Nanobody mutations against a bacterial UBP-type domain-containing protein

The surface this nanobody covers on its target, a bacterial UBP-type domain-containing protein, combines acidic loops, aromatic side chains on and beside the strands, and a helix near the C-terminus.

Target sequence: MSDSHGTKDDNDGSGGFHAIDQSVPPSGTGCVECDRDGSWWVHLRRCAACGHIGCCDDSINRHATAHAEQTGHRIIQSFEPGEDWFWDYTEQRFVSGPRLAPPDSRPESQPVPGPAGRVPENWLEIVQSQDGPHT

Starting nanobody: ELQLVESGGGLVQAGGSLTVSCAASGDISEILYEGWSRQAPGKERELVAEILSSGYTKYADTVKGRFTISRDNAKNTLYLQMNSLKPEDTAMYYCAASKGPDRFGKGAHWGQGTQVTVSG

In silico complex, binder last:
Amino acid sequence: MSDSHGTKDDNDGSGGFHAIDQSVPPSGTGCVECDRDGSWWVHLRRCAACGHIGCCDDSINRHATAHAEQTGHRIIQSFEPGEDWFWDYTEQRFVSGPRLAPPDSRPESQPVPGPAGRVPENWLEIVQSQDGPHT
Amino acid sequence: ELQLVESGGGLVQAGGSLTVSCAASGDISEILYEGWSRQAPGKERELVAEILSSGYTKYADTVKGRFTISRDNAKNTLYLQMNSLKPEDTAMYYCAASKGPDRFGKGAHWGQGTQVTVSG
Repeated sequence: MSDSHGTKDDNDGSGGFHAIDQSVPPSGTGCVECDRDGSWWVHLRRCAACGHIGCCDDSINRHATAHAEQTGHRIIQSFEPGEDWFWDYTEQRFVSGPRLAPPDSRPESQPVPGPAGRVPENWLEIVQSQDGPHT
Repeated sequence: ELQLVESGGGLVQAGGSLTVSCAASGDISEILYEGWSRQAPGKERELVAEILSSGYTKYADTVKGRFTISRDNAKNTLYLQMNSLKPEDTAMYYCAASKGPDRFGKGAHWGQGTQVTVSG
């Protein structure tokens, strides 16, 4: 059995404040899965429970949604500069949330879409062609 | 459903100014993302500016310092003020809006565009 911290504790943490853990910093400044796989993102979202950084639903991979589905962590916060909104995947609405552990966002100098060097020149046409139903 | 109508395009001399507008009507509640894109003949469409309900704005490097995006919530109208215009700003300008946390998600809509032509 792995000694992964998350697998030994209550999913919601102690004390019943389950969807948000203010103490957990973000995993990094890029989408975890996109960085692993050499792909790219449009915007970044932060899991409010565990700090996972994943790509948004405008992105071809939609890793933030996949993370929420895999873990049951239902609350994200935008990881884009100047954005402090939280989104609840279960309720499909914006919700209030507390300030999370810094940093609050990706660096302003980091481009979106990102990361530099992996984004196709025609990325906007690529993402616009995905406007159909979920697959 | 949400409807977006751009207006205010036209012919302007290089160095001049122009404001384009995007009036939203219909199902306008809970718009989170709004933005302007442009497409010049023979070129890819590019993002120009965006504004979020939080007040965050972002600009393409080619327009920073010259263009300003703003919103009049009472009129449900998005603006792009364009100053110090150059011939390379000539393009069809499109507005977009979304009701989700993502620009291209459910509820996203684009207008038909308004032409801006800068002669020099």

All structures and effects here are predictions from a model, and real binding may differ. Numbering runs sequentially along each chain, without an antibody scheme. Every mutation is in the binder and is compared with the incumbent, the best design so far.

1. This CDR3 mutant has glutamine in place of Asp102 and tyrosine in place of Phe104. The aspartate pairs with target Arg45 but lies against the acidic Asp57 and Asp58; the phenylalanine touches target Asp58, Leu124, Val127 and Gln128. We'd expect much stronger binding than the start's, so this becomes the incumbent. The pose shifts: Tyr104 reaches target Val42, His43 and Trp123, and binder Arg103 gains a salt bridge to target Glu83. Better ring packing and less charge repulsion may both contribute.

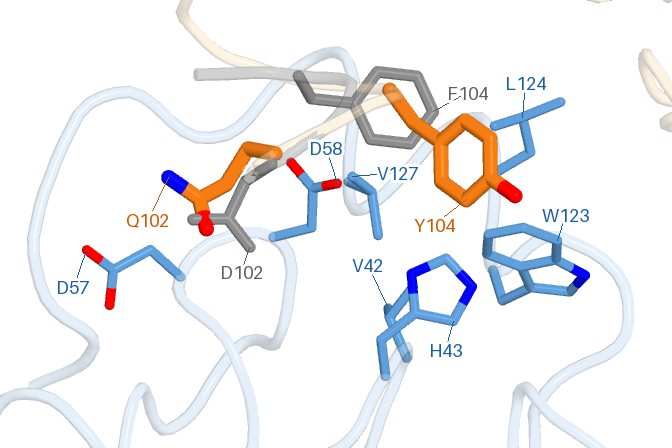
Gln102 and Tyr104 near target Val42, His43, Asp57, Asp58 and Trp123, with old side chains gray, new ones orange and target residues blue. Throughout, dashed lines are the polar contacts of just the one model drawn; the description keeps to bonds found in a majority of the models.

2. Next comes tryptophan in place of Gly105, a CDR3 residue whose backbone hydrogen-bonds to target Asp58. The binder is predicted to grip more loosely than the incumbent. The bond survives and the indole meets target Gln130, Gly132, Pro133 and His134, but perhaps this turn needs glycine's flexibility.

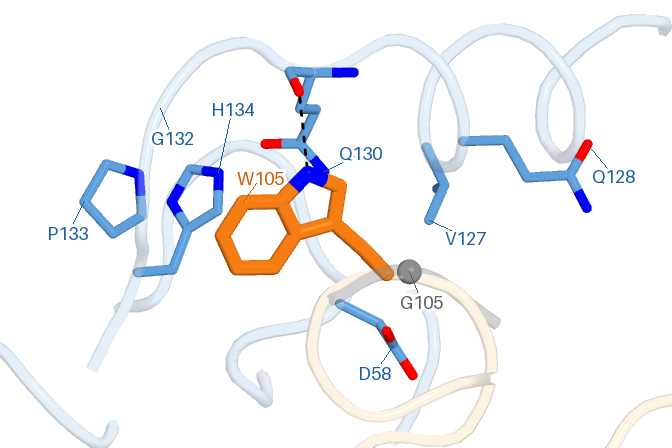
Tryptophan in place of Gly105, with target Asp58, Gln130, Pro133 and His134.

3. In CDR2, tyrosine goes in place of Leu52, which rests against target Glu83. This is modelled as a large loss of affinity. The ring still touches Glu83 and finds no new partner; its bulk may be awkward, though the contacts don't explain so large a drop.

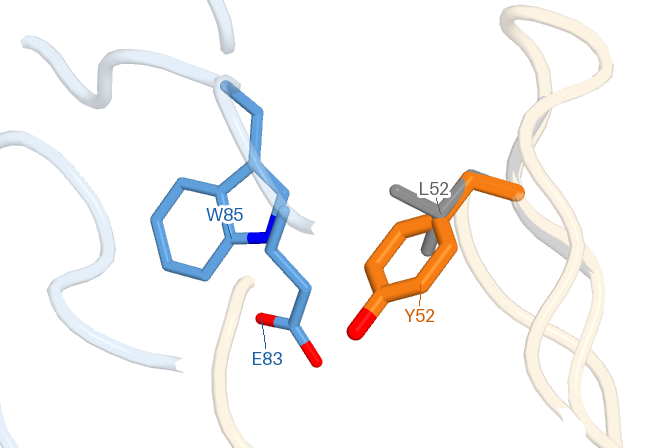
Tyrosine in place of Leu52 near target Glu83 and Trp85, with the old binder overlaid on the new pose.

4. Asparagine in place of Tyr104 swaps out a ring lying among target Val42, His43, Asp58, Trp123 and Leu124. We'd expect far weaker binding than the incumbent's. Asparagine keeps the backbone bond to Asp58 but packs against only Val42 and Trp123, probably leaving the site underfilled.

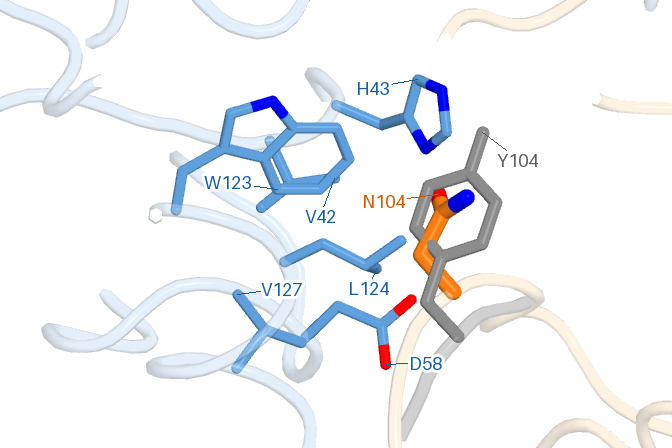
Asparagine in place of Tyr104, with target Val42, His43, Trp123 and Leu124.

5. This mutant combines serine in place of Tyr56, which covers target Pro81 and Gly82 from CDR2, with aspartate in place of Gln102, which touches target Asp57 and Asp58. The predicted grip is about as tight as before, and the incumbent stays. Serine makes no lasting contact, while aspartate regains the salt bridge to target Arg45 beside two like charges. The effects may be small or may cancel.

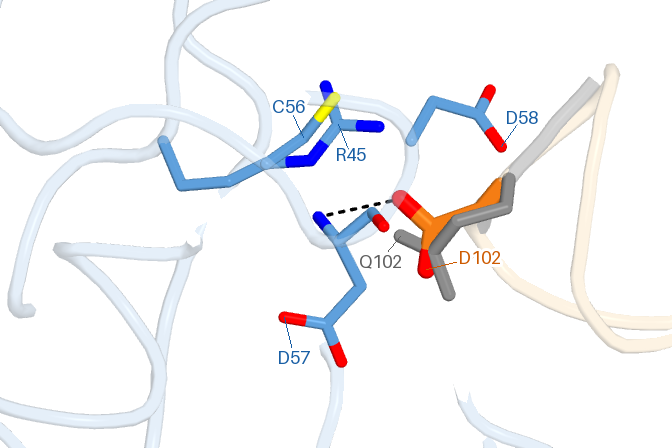
Aspartate in place of Gln102, with target Arg45, Asp57 and Asp58.

6. Tryptophan in place of Tyr104 enlarges the ring between the target's Val42 loop and Trp123 helix. The computed effect is reduced affinity. Only the backbone bond to target Asp58 remains at this position, suggesting that the indole cannot settle where tyrosine does.

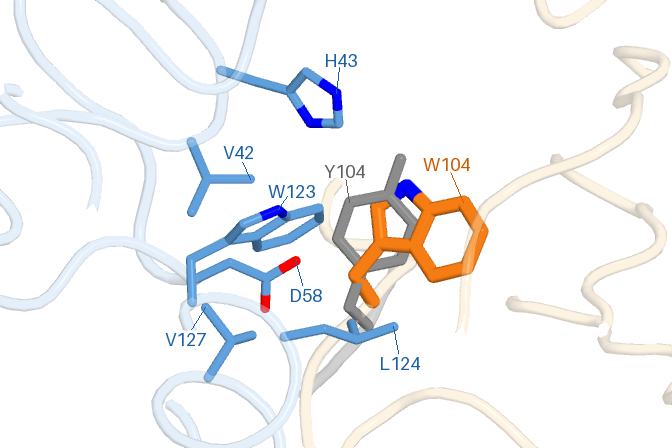
Tryptophan in place of Tyr104, with target Val42, His43, Asp58 and Trp123.

7. Tyrosine in place of Gly105 adds a ring where the only contact is a backbone bond to target Asp58. Expected binding is weaker than the incumbent's. Tyrosine hydrogen-bonds to target Arg62 and touches Asp58, Gly132 and Pro133. As with tryptophan, extra contact apparently cannot repay the loss of glycine.

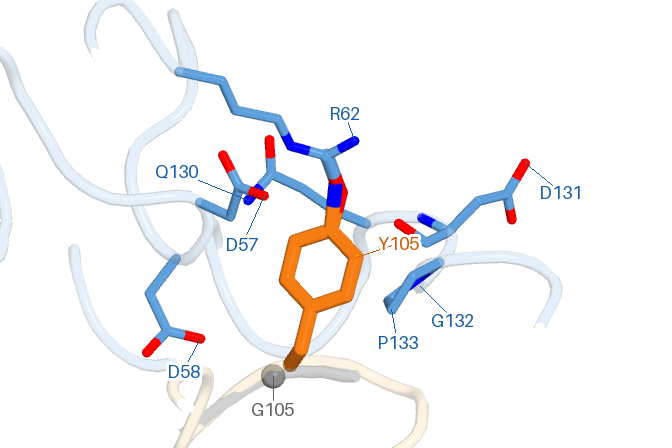
Tyrosine in place of Gly105, with target Asp58, Arg62 and Pro133.

8. Here CDR3 takes tyrosine in place of Pro101 and lysine in place of Arg103. The proline sits against target Trp85, Trp87 and Phe94; the arginine meets target His43, Asp58 and Glu83. The binder is predicted to hold far more loosely than the incumbent. It cannot be placed reliably, so there are no new contacts to interpret, and neither mutation can be singled out.

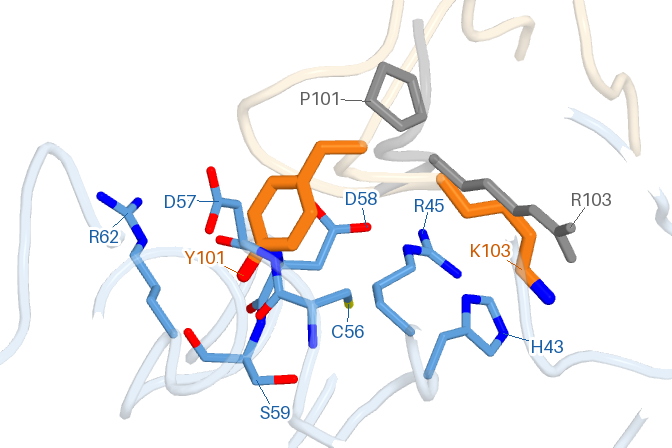
Tyr101 and Lys103 overlaid on the earlier pose, near target His43, Arg45, Asp57 and Asp58.

9. Lysine in place of Leu52 puts a positive charge where leucine touches target Glu83. This is predicted to lower affinity. Lysine does form a salt bridge with Glu83 and bonds to the backbone of target Pro81, but binder Tyr56 and Tyr104 lose packing against target Gly82 and Asp58, respectively. A compact side chain may fit better than either lysine or tyrosine.

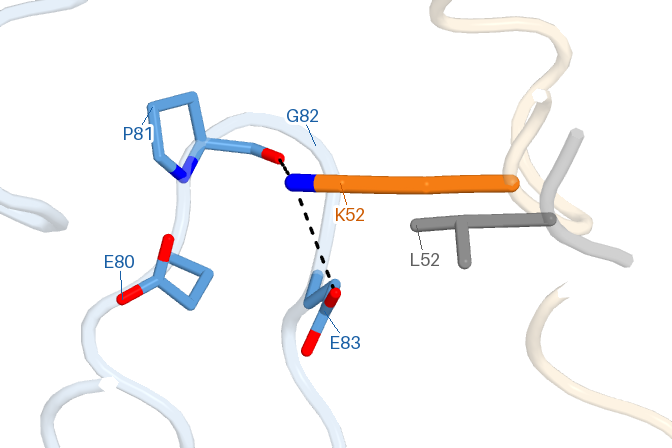
Lysine in place of Leu52, with target Pro81, Gly82 and Glu83.

10. This mutant has leucine in place of Arg103, the partner of target His43 and Glu83, and alanine in place of Gly105. Both original backbones bond to target Asp58. We'd expect much weaker binding than the incumbent's. Those bonds persist, but the salt bridge goes, and neither Leu103 nor binder Tyr104 touches His43. Lost charge, lost flexibility or both could be responsible.

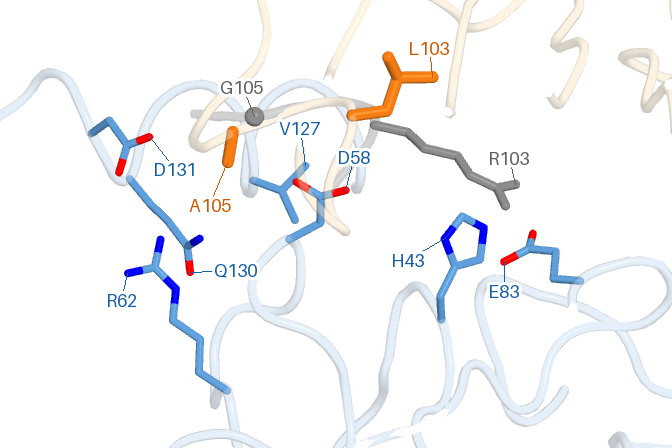
Leucine in place of Arg103 and alanine in place of Gly105, with target His43, Asp58 and Glu83.

11. Tyrosine goes in place of Gln102, which lies along target Asp57 and Asp58. The modelled grip is about as tight as that of the incumbent, which is kept. Tyrosine touches only Asp57, suggesting that this position depends little on a particular side chain.

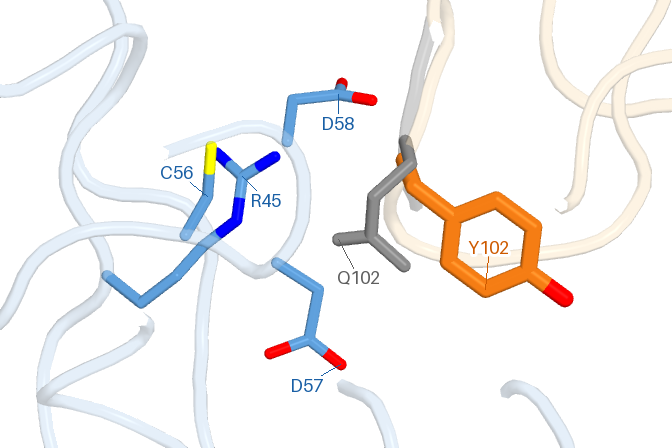
Tyrosine in place of Gln102, with target Arg45, Asp57 and Asp58.

12. Leucine in place of Pro101 changes the residue facing target Trp85, Trp87 and Phe94, whose backbone also bonds to target Arg45. Computed affinity falls sharply. No trustworthy pose emerges; plausibly proline both shapes CDR3 and fits the aromatic patch, which hydrophobicity alone cannot do.

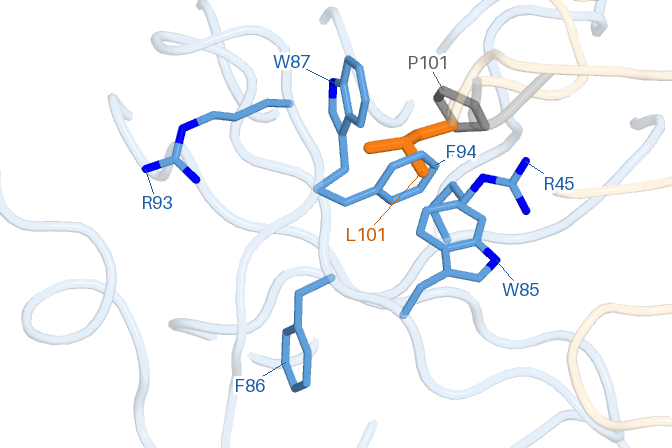
Leucine in place of Pro101, overlaid on the earlier pose near target Trp85, Trp87 and Phe94.

13. Histidine in place of Tyr56 shrinks the ring covering target Pro81 and Gly82. We'd expect binding on par with the incumbent's, and tyrosine stays. Histidine touches only Gly82, so the Pro81 contact seems to contribute little.

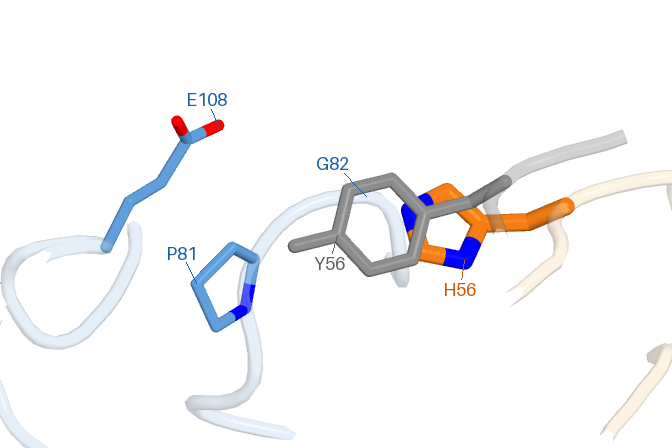
Histidine in place of Tyr56, with target Pro81, Gly82 and Glu108.

14. In CDR1, phenylalanine goes in place of Leu32, which leans on target Trp85 and Phe94. The binder is predicted to grip far more tightly, making this the incumbent. The partners are unchanged, but a broad, flat ring probably matches them better. Nearby, binder Gln102 gains a hydrogen bond to the backbone of target Asp57, while binder Pro101 loses its bond to target Arg45.

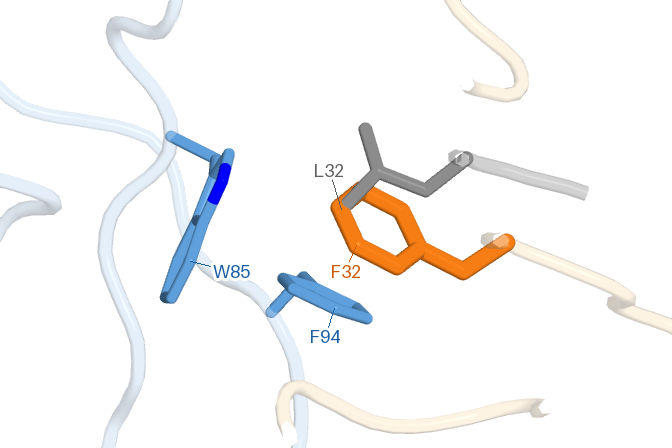
Phenylalanine in place of Leu32, with target Trp85 and Phe94.

15. Proline goes in place of Tyr104, which contacts target Val42, His43, Trp123 and Leu124 and bonds through its backbone to Asp58. This is modelled as a strongly affinity-reducing change. The binder's placement is uncertain, but proline lacks both an aromatic ring and a backbone NH, so packing and hydrogen bonding could both suffer.

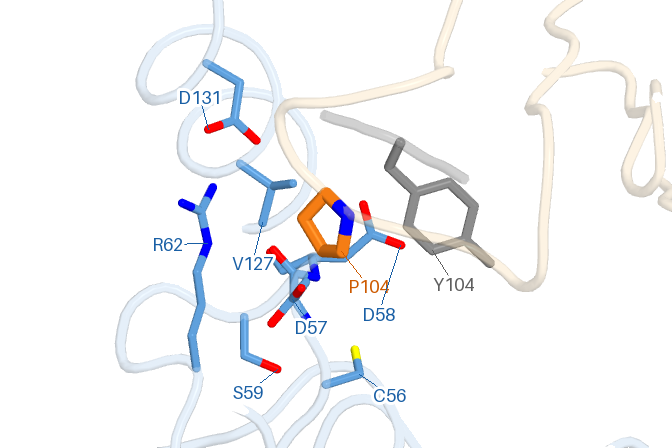
Proline in place of Tyr104, overlaid on the earlier pose near target Asp57, Asp58, Arg62 and Val127.

The best design overall carries Phe32, Gln102 and Tyr104. Its interface is confidently modelled, and its predicted binding is far stronger than the start's.

Final nanobody: ELQLVESGGGLVQAGGSLTVSCAASGDISEIFYEGWSRQAPGKERELVAEILSSGYTKYADTVKGRFTISRDNAKNTLYLQMNSLKPEDTAMYYCAASKGPQRYGKGAHWGQGTQVTVSG

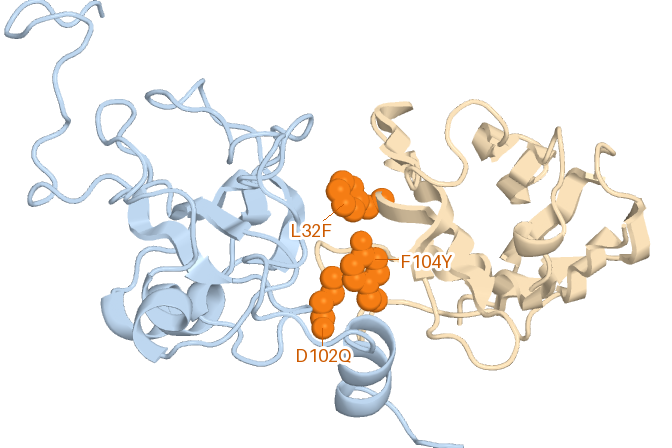
The final complex, with the target pale blue, the binder pale orange and side chains that differ from the start as orange spheres.

The predictions favor covering the target's aromatic patch of Trp85, Trp87 and Phe94 with phenylalanine at binder position 32 and proline at 101. At 104 they favor tyrosine, which spans target Val42, His43, Trp123 and Leu124, over asparagine, tryptophan or proline. Binder residues 103 to 105 hold target Asp58 through their backbones, with glycine preferred at 105. Binder Arg103, paired with target Glu83, looks worth keeping, although it is only replaced in double mutants.

Leucine is the preferred residue of those tried at binder position 52, while 56 and 102 appear tolerant. The predictions argue against replacing Pro101, putting large rings at 52 or 105, or adding a salt bridge at the expense of existing packing.